# Side-chain changes in a nanobody against TraM

Target, the probable transcriptional repressor TraM: MNDMGSSEVNDENKEKEARYSVMTKSELEALAVSAIREHRRLLWADQAVYEEWLRASDDPSISGPVLQTLQDEYVARQKRSEAQQEELSDILDALGFVPDVPFDDDN

Starting binder, a nanobody (VHH): QVQLQESGGGLVQAGGSLRLSCAASGQTSILAGIGWFRQAPGKEREFVALIDRILRSTYYADSVQGRFTISRDNAETTVYLQMNSLKPEDTAVYYCAASRRLGSRSEEDIDYWGQGTQVTVSS

Structure prediction before any mutation:
């Protein structure tokens, strides 16, 4: 009988949080470095989408539905970035320090 | 174990400028962000500014946007708050605040506090 399976969704959240607690410091640091780089890329992409919306809003040839689509994407990206920021903070809490991750030249 | 030491507070005329400093020492590698809160007489302590260590992001309260600038030195252990176009409403005790979490702009998210430095803006 898999009663714990019926609570599988709640256990998935606890399992994700517990995953960090069983990782070695070396594994956590690698995860943190990867997550920092990914978060920086997401924020860069978010800025690009915002700038596309801004240009479209100044272009009289752009239709209202196209402008709305760009705005919807911008808002969805903000929500995703906030969630990723929280996850990164959880990783850093588990690691216990903030690793020094140099910015890439393409920043 | 992190210690925060503020300096640079004082009395200034309205329209003037002042620069606050916060020196962090101890296990500073655990900090994700350093920023400033302030508490005016009879009011709750409120967020002022935050600089994020890993994102190069800065955040400001609406009331100071465009007038205050947060920055940090190359060693990343000292954070500055440049306050321009000061108003009597900016009069408060200014606290350096540090957090182990990103984007910590609420008092309850702050892990370490300085002792505060008084800023007084006269009319």
């Amino acid at each position: 009988m898999n009663d714990m399976g019926s609570s599988e969704v709640n256990d998935e959240n606890k399992e994700k949080e517990a995953r960090y607690s069983v990782m070695t410091k070396s594994e956590l640091e690698a995860l943190a470095v990867s997550a920092i780089r990914e978060h920086r890329r997401l924020l860069w992409a978010d800025q690009a989408v915002y700038e596309e919306w801004l240009r479209a809003s100044d272009d009289p040839s752009i239709s209202g539905p196209v402008l709305q689509t760009l705005q919807d994407e911008y808002v969805a990206r903000q929500k995703r970035s906030e969630a990723q920021q929280e996850e990164l903070s959880d990783i850093l809490d588990a690691l216990g320090f903030v690793p020094d991750v140099p910015f890439d030249d393409d920043n | 174990q992190v210690q925060l030491q503020e300096s640079g507070g004082g009395l200034v005329q309205a329209g003037g400028s002042l620069r606050l400093s916060c020196a962090a020492s101890g296990q500073t590698s655990i900090l994700a962000g350093i920023g400033w809160f302030r508490q005016a007489p009879g009011k709750e302590r409120e967020f002022v500014a935050l600089i994020d260590r890993i994102l190069r992001s800065t955040y400001y309260a609406d009331s100071v946007q465009g007038r205050f600038t947060i920055s940090r030195d190359n060693a990343e252990t000292t954070v500055y708050l440049q306050m321009n176009s000061l108003k009597p409403e900016d009069t408060a005790v200014y606290y350096c605040a540090a957090s182990r979490r990103l984007g910590s702009r609420s008092e309850e998210d702050i892990d370490y506090w300085g002792q505060g430095t008084q800023v007084t803006v006269s009319s």

Residues are numbered sequentially along each chain, not by an antibody scheme. The site on TraM comprised two helical stretches, Ile36 to Leu43 and Glu82 to Asp93, and loop residues including Phe97, Val98 and Phe103.

In the starting binder, Ser29 in CDR1 made a backbone-to-backbone hydrogen bond with target Val98. In CDR2, Arg53 also contacted target Val98, Ile54 and Leu55 lay against a largely nonpolar patch, and Arg56 rested on target Phe103. In CDR3, Arg101 formed salt bridges with target Glu86, Asp90 and Asp93, while Leu102 sat against target Gln85 and Leu88.

All structures and effects on binding here are presumably reasonable estimates from a structure prediction model, and none was measured.

## Trial 1

Changing binder Arg56 to Ile and Leu102 to Asn was predicted to impair binding. The old side chains had rested on target Phe103 and on target Gln85 and Leu88, respectively. Polar Asn may suit that leucine neighbour poorly, but the variant could not be placed reliably, so its contacts were unknown.

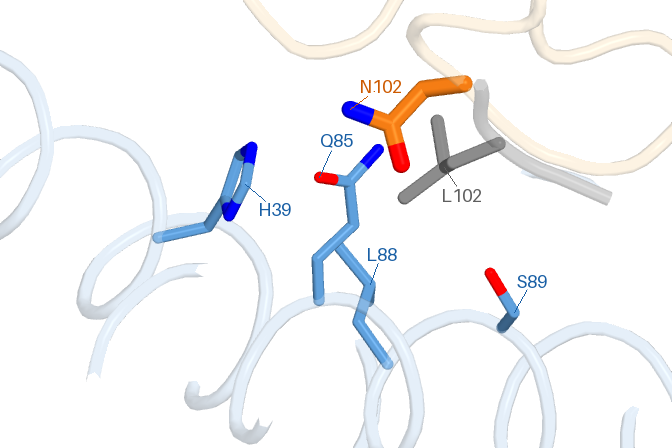
Binder Leu102 to Asn near target Gln85, Leu88 and Ser89, with the old side chain gray, the new one orange and target residues blue. In every panel, a dashed line is a polar contact in that particular model; the discussion ignores those that don't recur across predictions.

## Trial 2

Ser29 to Glu, Leu31 to Ala and Arg53 to Gly gave a poorer predicted binder than the start. Gly could not reproduce the packing and hydrogen bond that the Arg53 side chain had made with target Val98. Without a dependable pose, that remained only a possible cause.

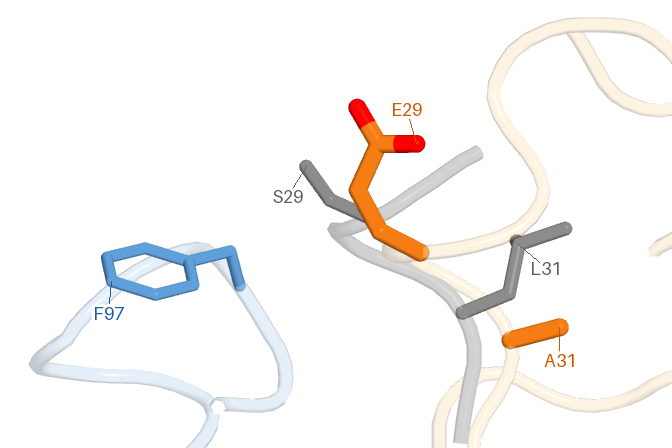
Binder Ser29 to Glu and Leu31 to Ala, with target Phe97.

## Trial 3

Ser29 to Asp, Leu31 to Trp and Arg101 to Ser were expected to hurt greatly. No trustworthy pose emerged, but short, neutral Ser could not replace the salt bridges from binder Arg101 to the acidic target helix, which probably contributed.

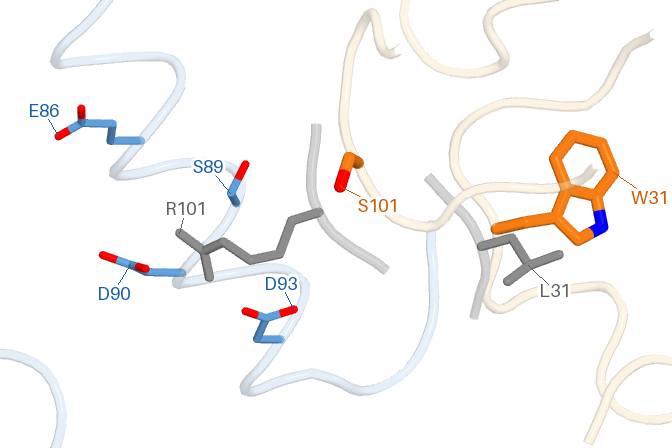
Binder Arg101 to Ser and Leu31 to Trp, with target Glu86, Ser89, Asp90 and Asp93.

## Trial 4

Leu55 to Thr, Leu102 to Tyr and Gly103 to Tyr were predicted to diminish binding. Both binder leucines had been packed against the target, Leu55 on its His39 and Leu43. Thr offers less nonpolar surface and two tyrosines may have crowded CDR3, though the placement was too uncertain to tell.

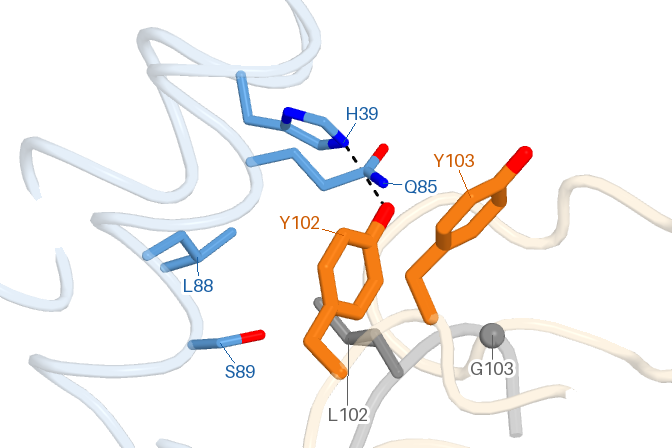
Binder Leu102 to Tyr and Gly103 to Tyr, with target His39, Gln85, Leu88 and Ser89.

## Trial 5

With Ser29 to Pro, Arg56 to Leu and Arg101 to Leu, the nanobody was expected to be a much weaker binder. Its pose was unresolved. The charge of binder Arg101 was again gone, and Pro, which lacks a backbone NH, might have disturbed the pairing with target Val98.

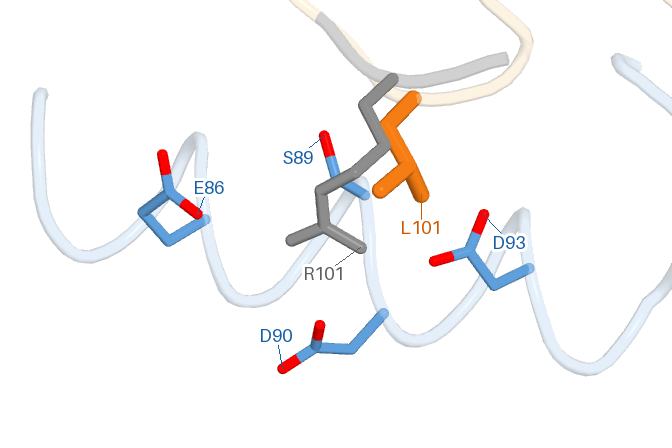
Binder Arg101 to Leu, laid onto the earlier pose beside target Glu86, Asp90 and Asp93.

## Trial 6

Ser29 to Gly and Leu102 to Tyr produced a far poorer predicted binder. The old residues had made backbone hydrogen bonds to target Val98 and Ser89, respectively, and the new contacts could not be established. Gly may have loosened CDR1, while Tyr may have been too bulky beside target Leu88.

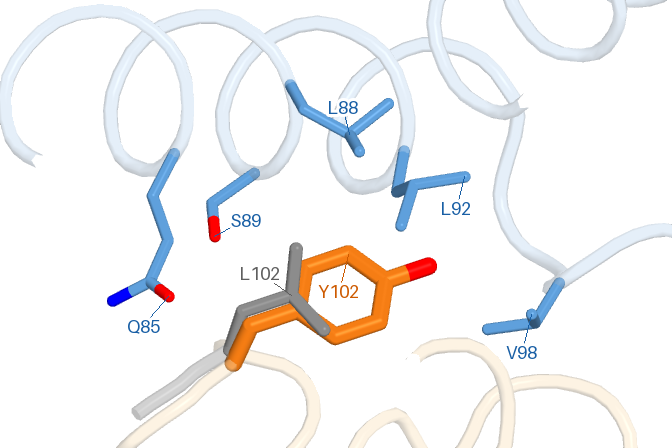
Binder Leu102 to Tyr, overlaid on the earlier pose near target Gln85, Leu88 and Ser89.

## Trial 7

Ser29 to Ile, Arg100 to Lys and Gly103 to Tyr were predicted to impair binding severely. Binder Arg100 and Gly103 had only grazed target Asp93 and Gln85, and Ser29 had bonded through its backbone. Those contacts did not explain so large a loss, and the variant had no reliable pose.

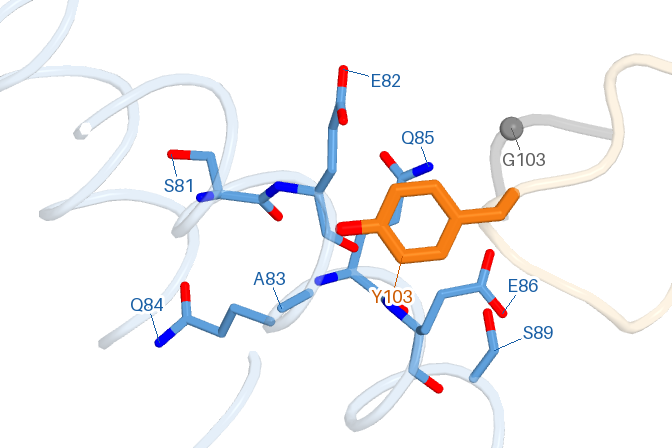
Binder Gly103 to Tyr, laid onto the earlier pose near target Glu82, Gln85 and Glu86.

## Trial 8

Ile54 to Asn, Arg100 to Tyr and Arg101 to Asn were expected to hurt badly. Binder Ile54 had nestled against target Ile36 and Val98. A polar group there and the loss of the Arg101 salt bridges were both plausible causes, although the new arrangement was uncertain.

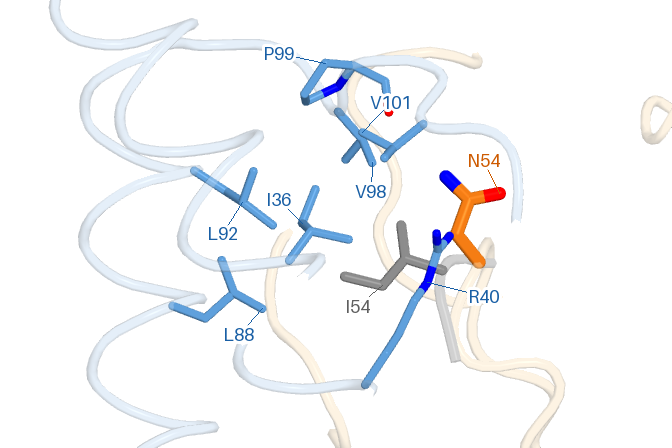
Binder Ile54 to Asn, overlaid on the earlier pose near target Ile36, Arg40 and Val98.

## Trial 9

Ser29 to Glu, Arg56 to Gly and Arg100 to Gln gave a poorer predicted binder. Glu29 kept the backbone bond to target Val98 and added contact with target Phe97, but Gly56 hardly reached target Phe103. Gln100, like Arg before it, only brushed target Asp93. Each change made the binder more negative, perhaps a liability against this acidic target. The start remained the best design so far.

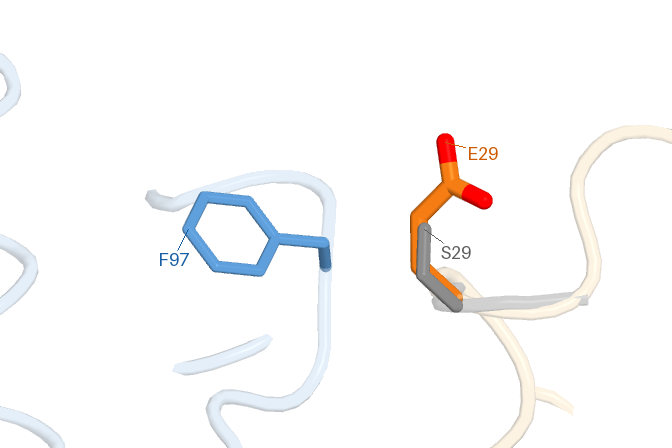
Binder Ser29 to Glu beside target Phe97.

## Trial 10

Arg56 to Ser and Ser104 to Arg were predicted to improve binding. Binder Ser104 had lacked a consistent partner, whereas Arg104 formed a salt bridge with target Glu86. That probably outweighed the reduced contact between binder position 56 and target Phe103. Both changes were carried forward into the best design so far.

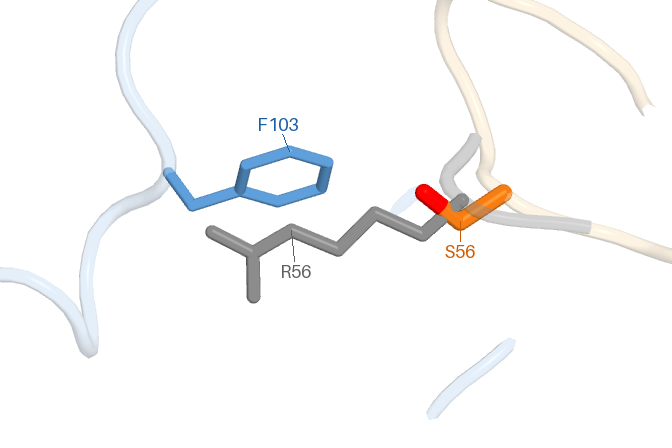
Binder Arg56 to Ser beside target Phe103.

## Trial 11

Ile54 to Pro, Tyr59 to Thr and Gly103 to Leu were predicted to boost binding over the trial 10 design. Pro54 retained the packing against target Ile36 and Val98 and the backbone hydrogen bond to target Arg40. Binder Tyr59 and Gly103 had both skimmed target Gln85; Thr59 now made no lasting contact, while Leu103 lay against target Glu82.

Binder Leu55 also gained contacts with target Ile36 and Gln85. Pro may have stiffened CDR2 in a suitable shape, but its share could not be separated. All three changes were kept, making this the best design so far.

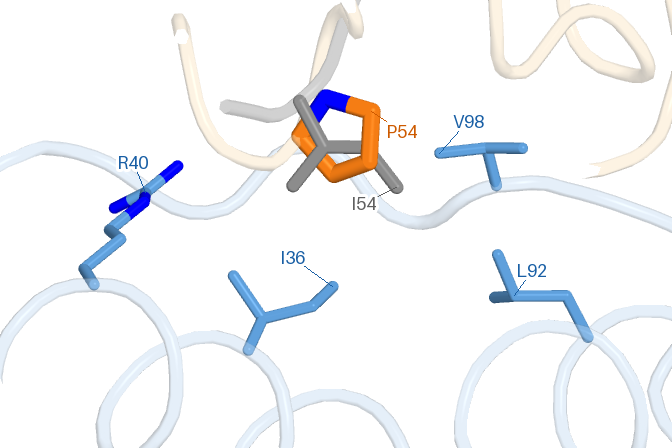
Binder Ile54 to Pro, with target Ile36, Arg40, Leu92 and Val98.

## Trial 12

Ser29 to Arg, Ser56 to Leu and Leu102 to Val left predicted binding about the same. Arg29 added contact with target Phe97, and Val102 kept the partners of Leu. Ser56 had settled against target Phe103 in the trial 11 design, and Leu56 reached target Arg40 as well.

Elsewhere, binder Arg53 gained contacts with target Val98 and Asp100, while binder Leu55 and Leu103 lost the packing acquired in trial 11. Gains and losses seemingly cancelled, and the changes were not kept.

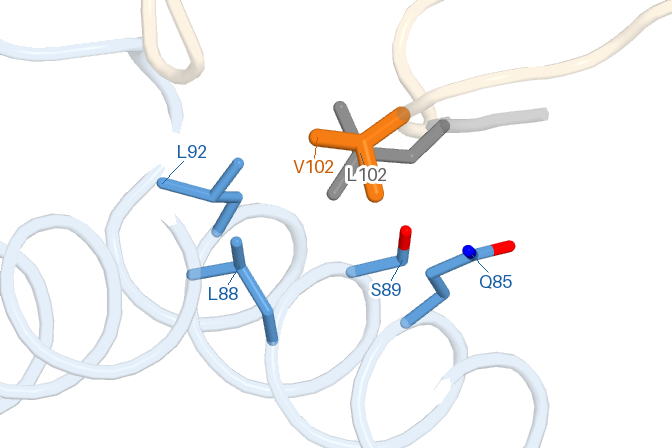
Binder Leu102 to Val, with target Gln85, Leu88, Ser89 and Leu92.

## Trial 13

Pro54 to Ile and Leu103 to Arg made a much poorer predicted binder than the trial 11 design. Ile54 had the same partners as Pro, but binder Leu55 lost target Ile36 and Gln85. Arg103 exchanged packing on target Glu82 for packing and a hydrogen bond with target Gln85. Similar losses had been tolerated in trial 12, so contacts explained the drop only partly.

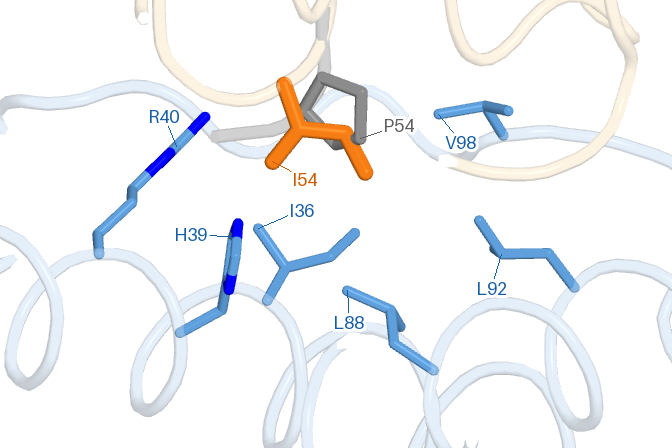
Binder Pro54 to Ile, with target Ile36, Arg40 and Val98.

## Trial 14

Ile30 to Ser and Leu102 to Val were expected to hurt. Binder position 30 stayed at the fringe of the target loop, and Val102 preserved the old contacts. The cost may have been indirect: binder Leu55 and Leu103 lost their trial 11 packing, although Leu55 gained target Leu88 and binder Arg53 engaged target Val98.

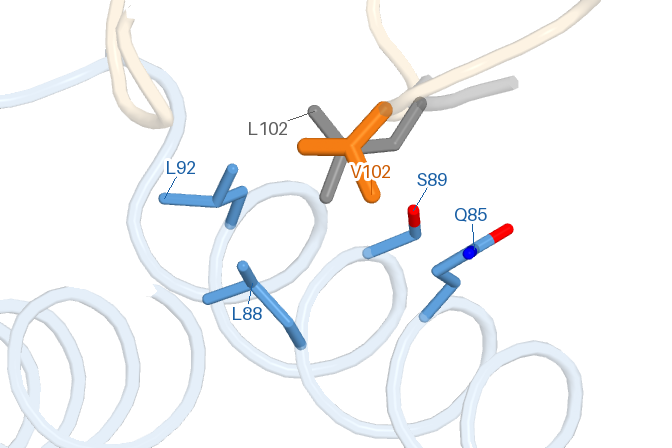
Binder Leu102 to Val beside target Gln85, Leu88 and Ser89.

## Trial 15

Ile30 to Ser, Ala32 to Pro and Ser56 to Leu were predicted to diminish binding sharply. Ser30 remained peripheral, Pro32 and binder Arg53 packed against target Val98, and Leu56 added target Arg40. Binder Leu55 and Leu103 again lost their trial 11 packing. Pro may have strained CDR1, but the contacts did not account for the size of the decline.

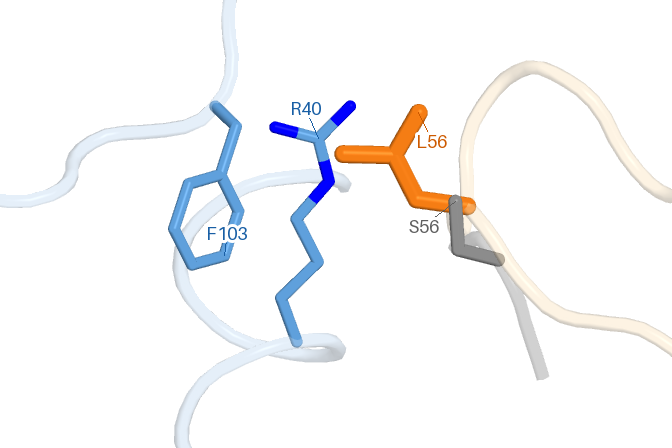
Binder Ser56 to Leu, with target Arg40 and Phe103.

## Trial 16

After Ser29 to Asp, Ala32 to Gln and Pro54 to Asp, the nanobody was expected to be a far weaker binder. It could not be positioned with confidence. Binder Pro54 had faced target Ile36 and Val98, and burying a carboxylate there would probably be costly.

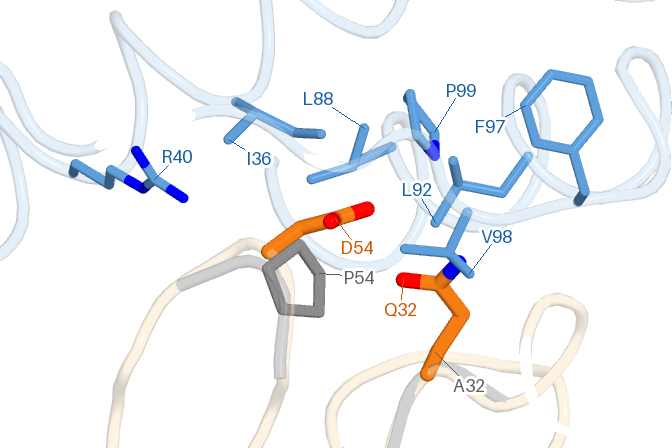
Binder Pro54 to Asp and Ala32 to Gln, laid onto the earlier pose near target Ile36, Leu92 and Val98.

## Trial 17

Leu102 to Val and Leu103 to Arg were predicted to impair binding. Val102 held target Leu88 and Ser89 but lost target Gln85, which Arg103 contacted in place of target Glu82. Binder Leu55 lost target Ile36 and Gln85, while binder Arg53 gained target Val98. As in trial 13, Arg103 formed no salt bridge, suggesting that extra positive charge needs a well-placed partner.

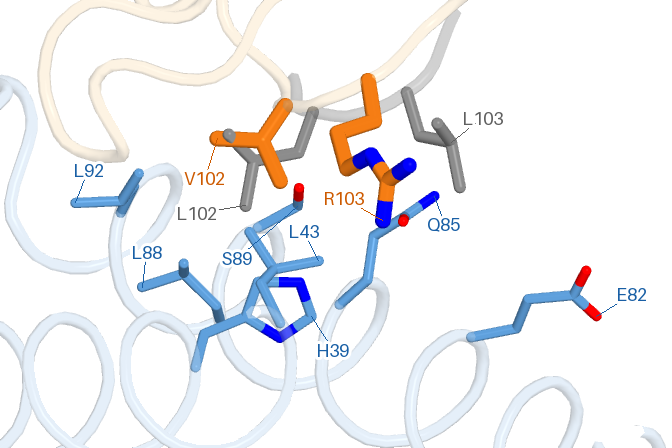
Binder Leu102 to Val and Leu103 to Arg, with target Glu82, Gln85 and Leu88.

## Trial 18

Ile30 to Val, Leu31 to Tyr and Pro54 to Gln yielded a far poorer predicted binder. No dependable pose was found. Binder Ile30 and Leu31 had touched the target only lightly, so polar Gln facing target Ile36 and Val98 was a plausible cause, though the bulk of Tyr could also have mattered.

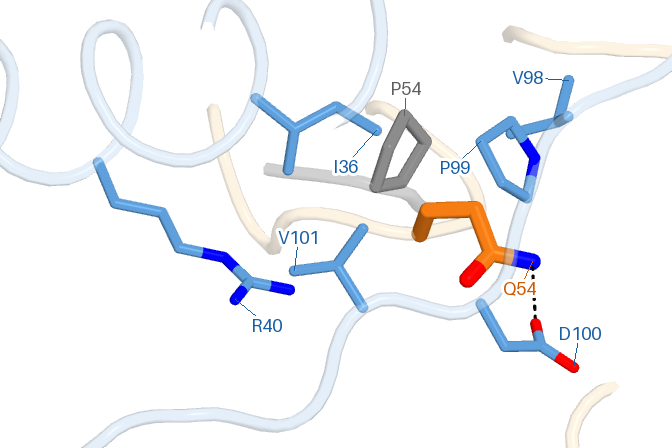
Binder Pro54 to Gln, with target Ile36, Arg40 and Val98.

## The final design

The overall best came from trial 11 and carried Ile54 to Pro, Arg56 to Ser, Tyr59 to Thr, Gly103 to Leu and Ser104 to Arg. It was a far better predicted binder than the start, with an interface modelled at moderate confidence.

Final sequence: QVQLQESGGGLVQAGGSLRLSCAASGQTSILAGIGWFRQAPGKEREFVALIDRPLSSTTYADSVQGRFTISRDNAETTVYLQMNSLKPEDTAVYYCAASRRLLRRSEEDIDYWGQGTQVTVSS

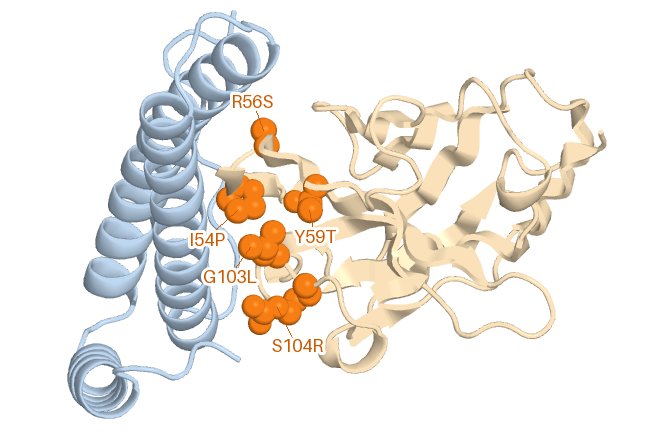
The final complex, with the target pale blue, the binder pale orange and side chains that differ from the start as orange spheres.

## What TraM wants from a binder

Every trial combined changes, so preferences at single positions are inferences. In CDR3, the predictions favored arginines facing the acidic helix: binder Arg101 against target Glu86, Asp90 and Asp93, and binder Arg104 against target Glu86. Between them they favored Leu102, on target Gln85 and Leu88, and Leu103, on target Glu82.

In CDR2, they favored nonpolar side chains, with Pro54 against target Ile36 and Val98, and Leu55 across target Ile36, His39, Leu43 and Gln85. Small Ser56 sufficed beside target Phe103. In CDR1, Ser29 paired with target Val98 through its backbone, and no variant replacing it came out ahead.

The predictions most strongly disfavored variants that removed binder Arg101 or put a polar or charged residue at position 54. Variants with Asn or Tyr at binder position 102, or Tyr or Arg at 103, also fared worse, and those with Val102 were at best neutral. Overall, the predictions favored positive charge where it reached the target's carboxylates, alongside closely fitting nonpolar side chains.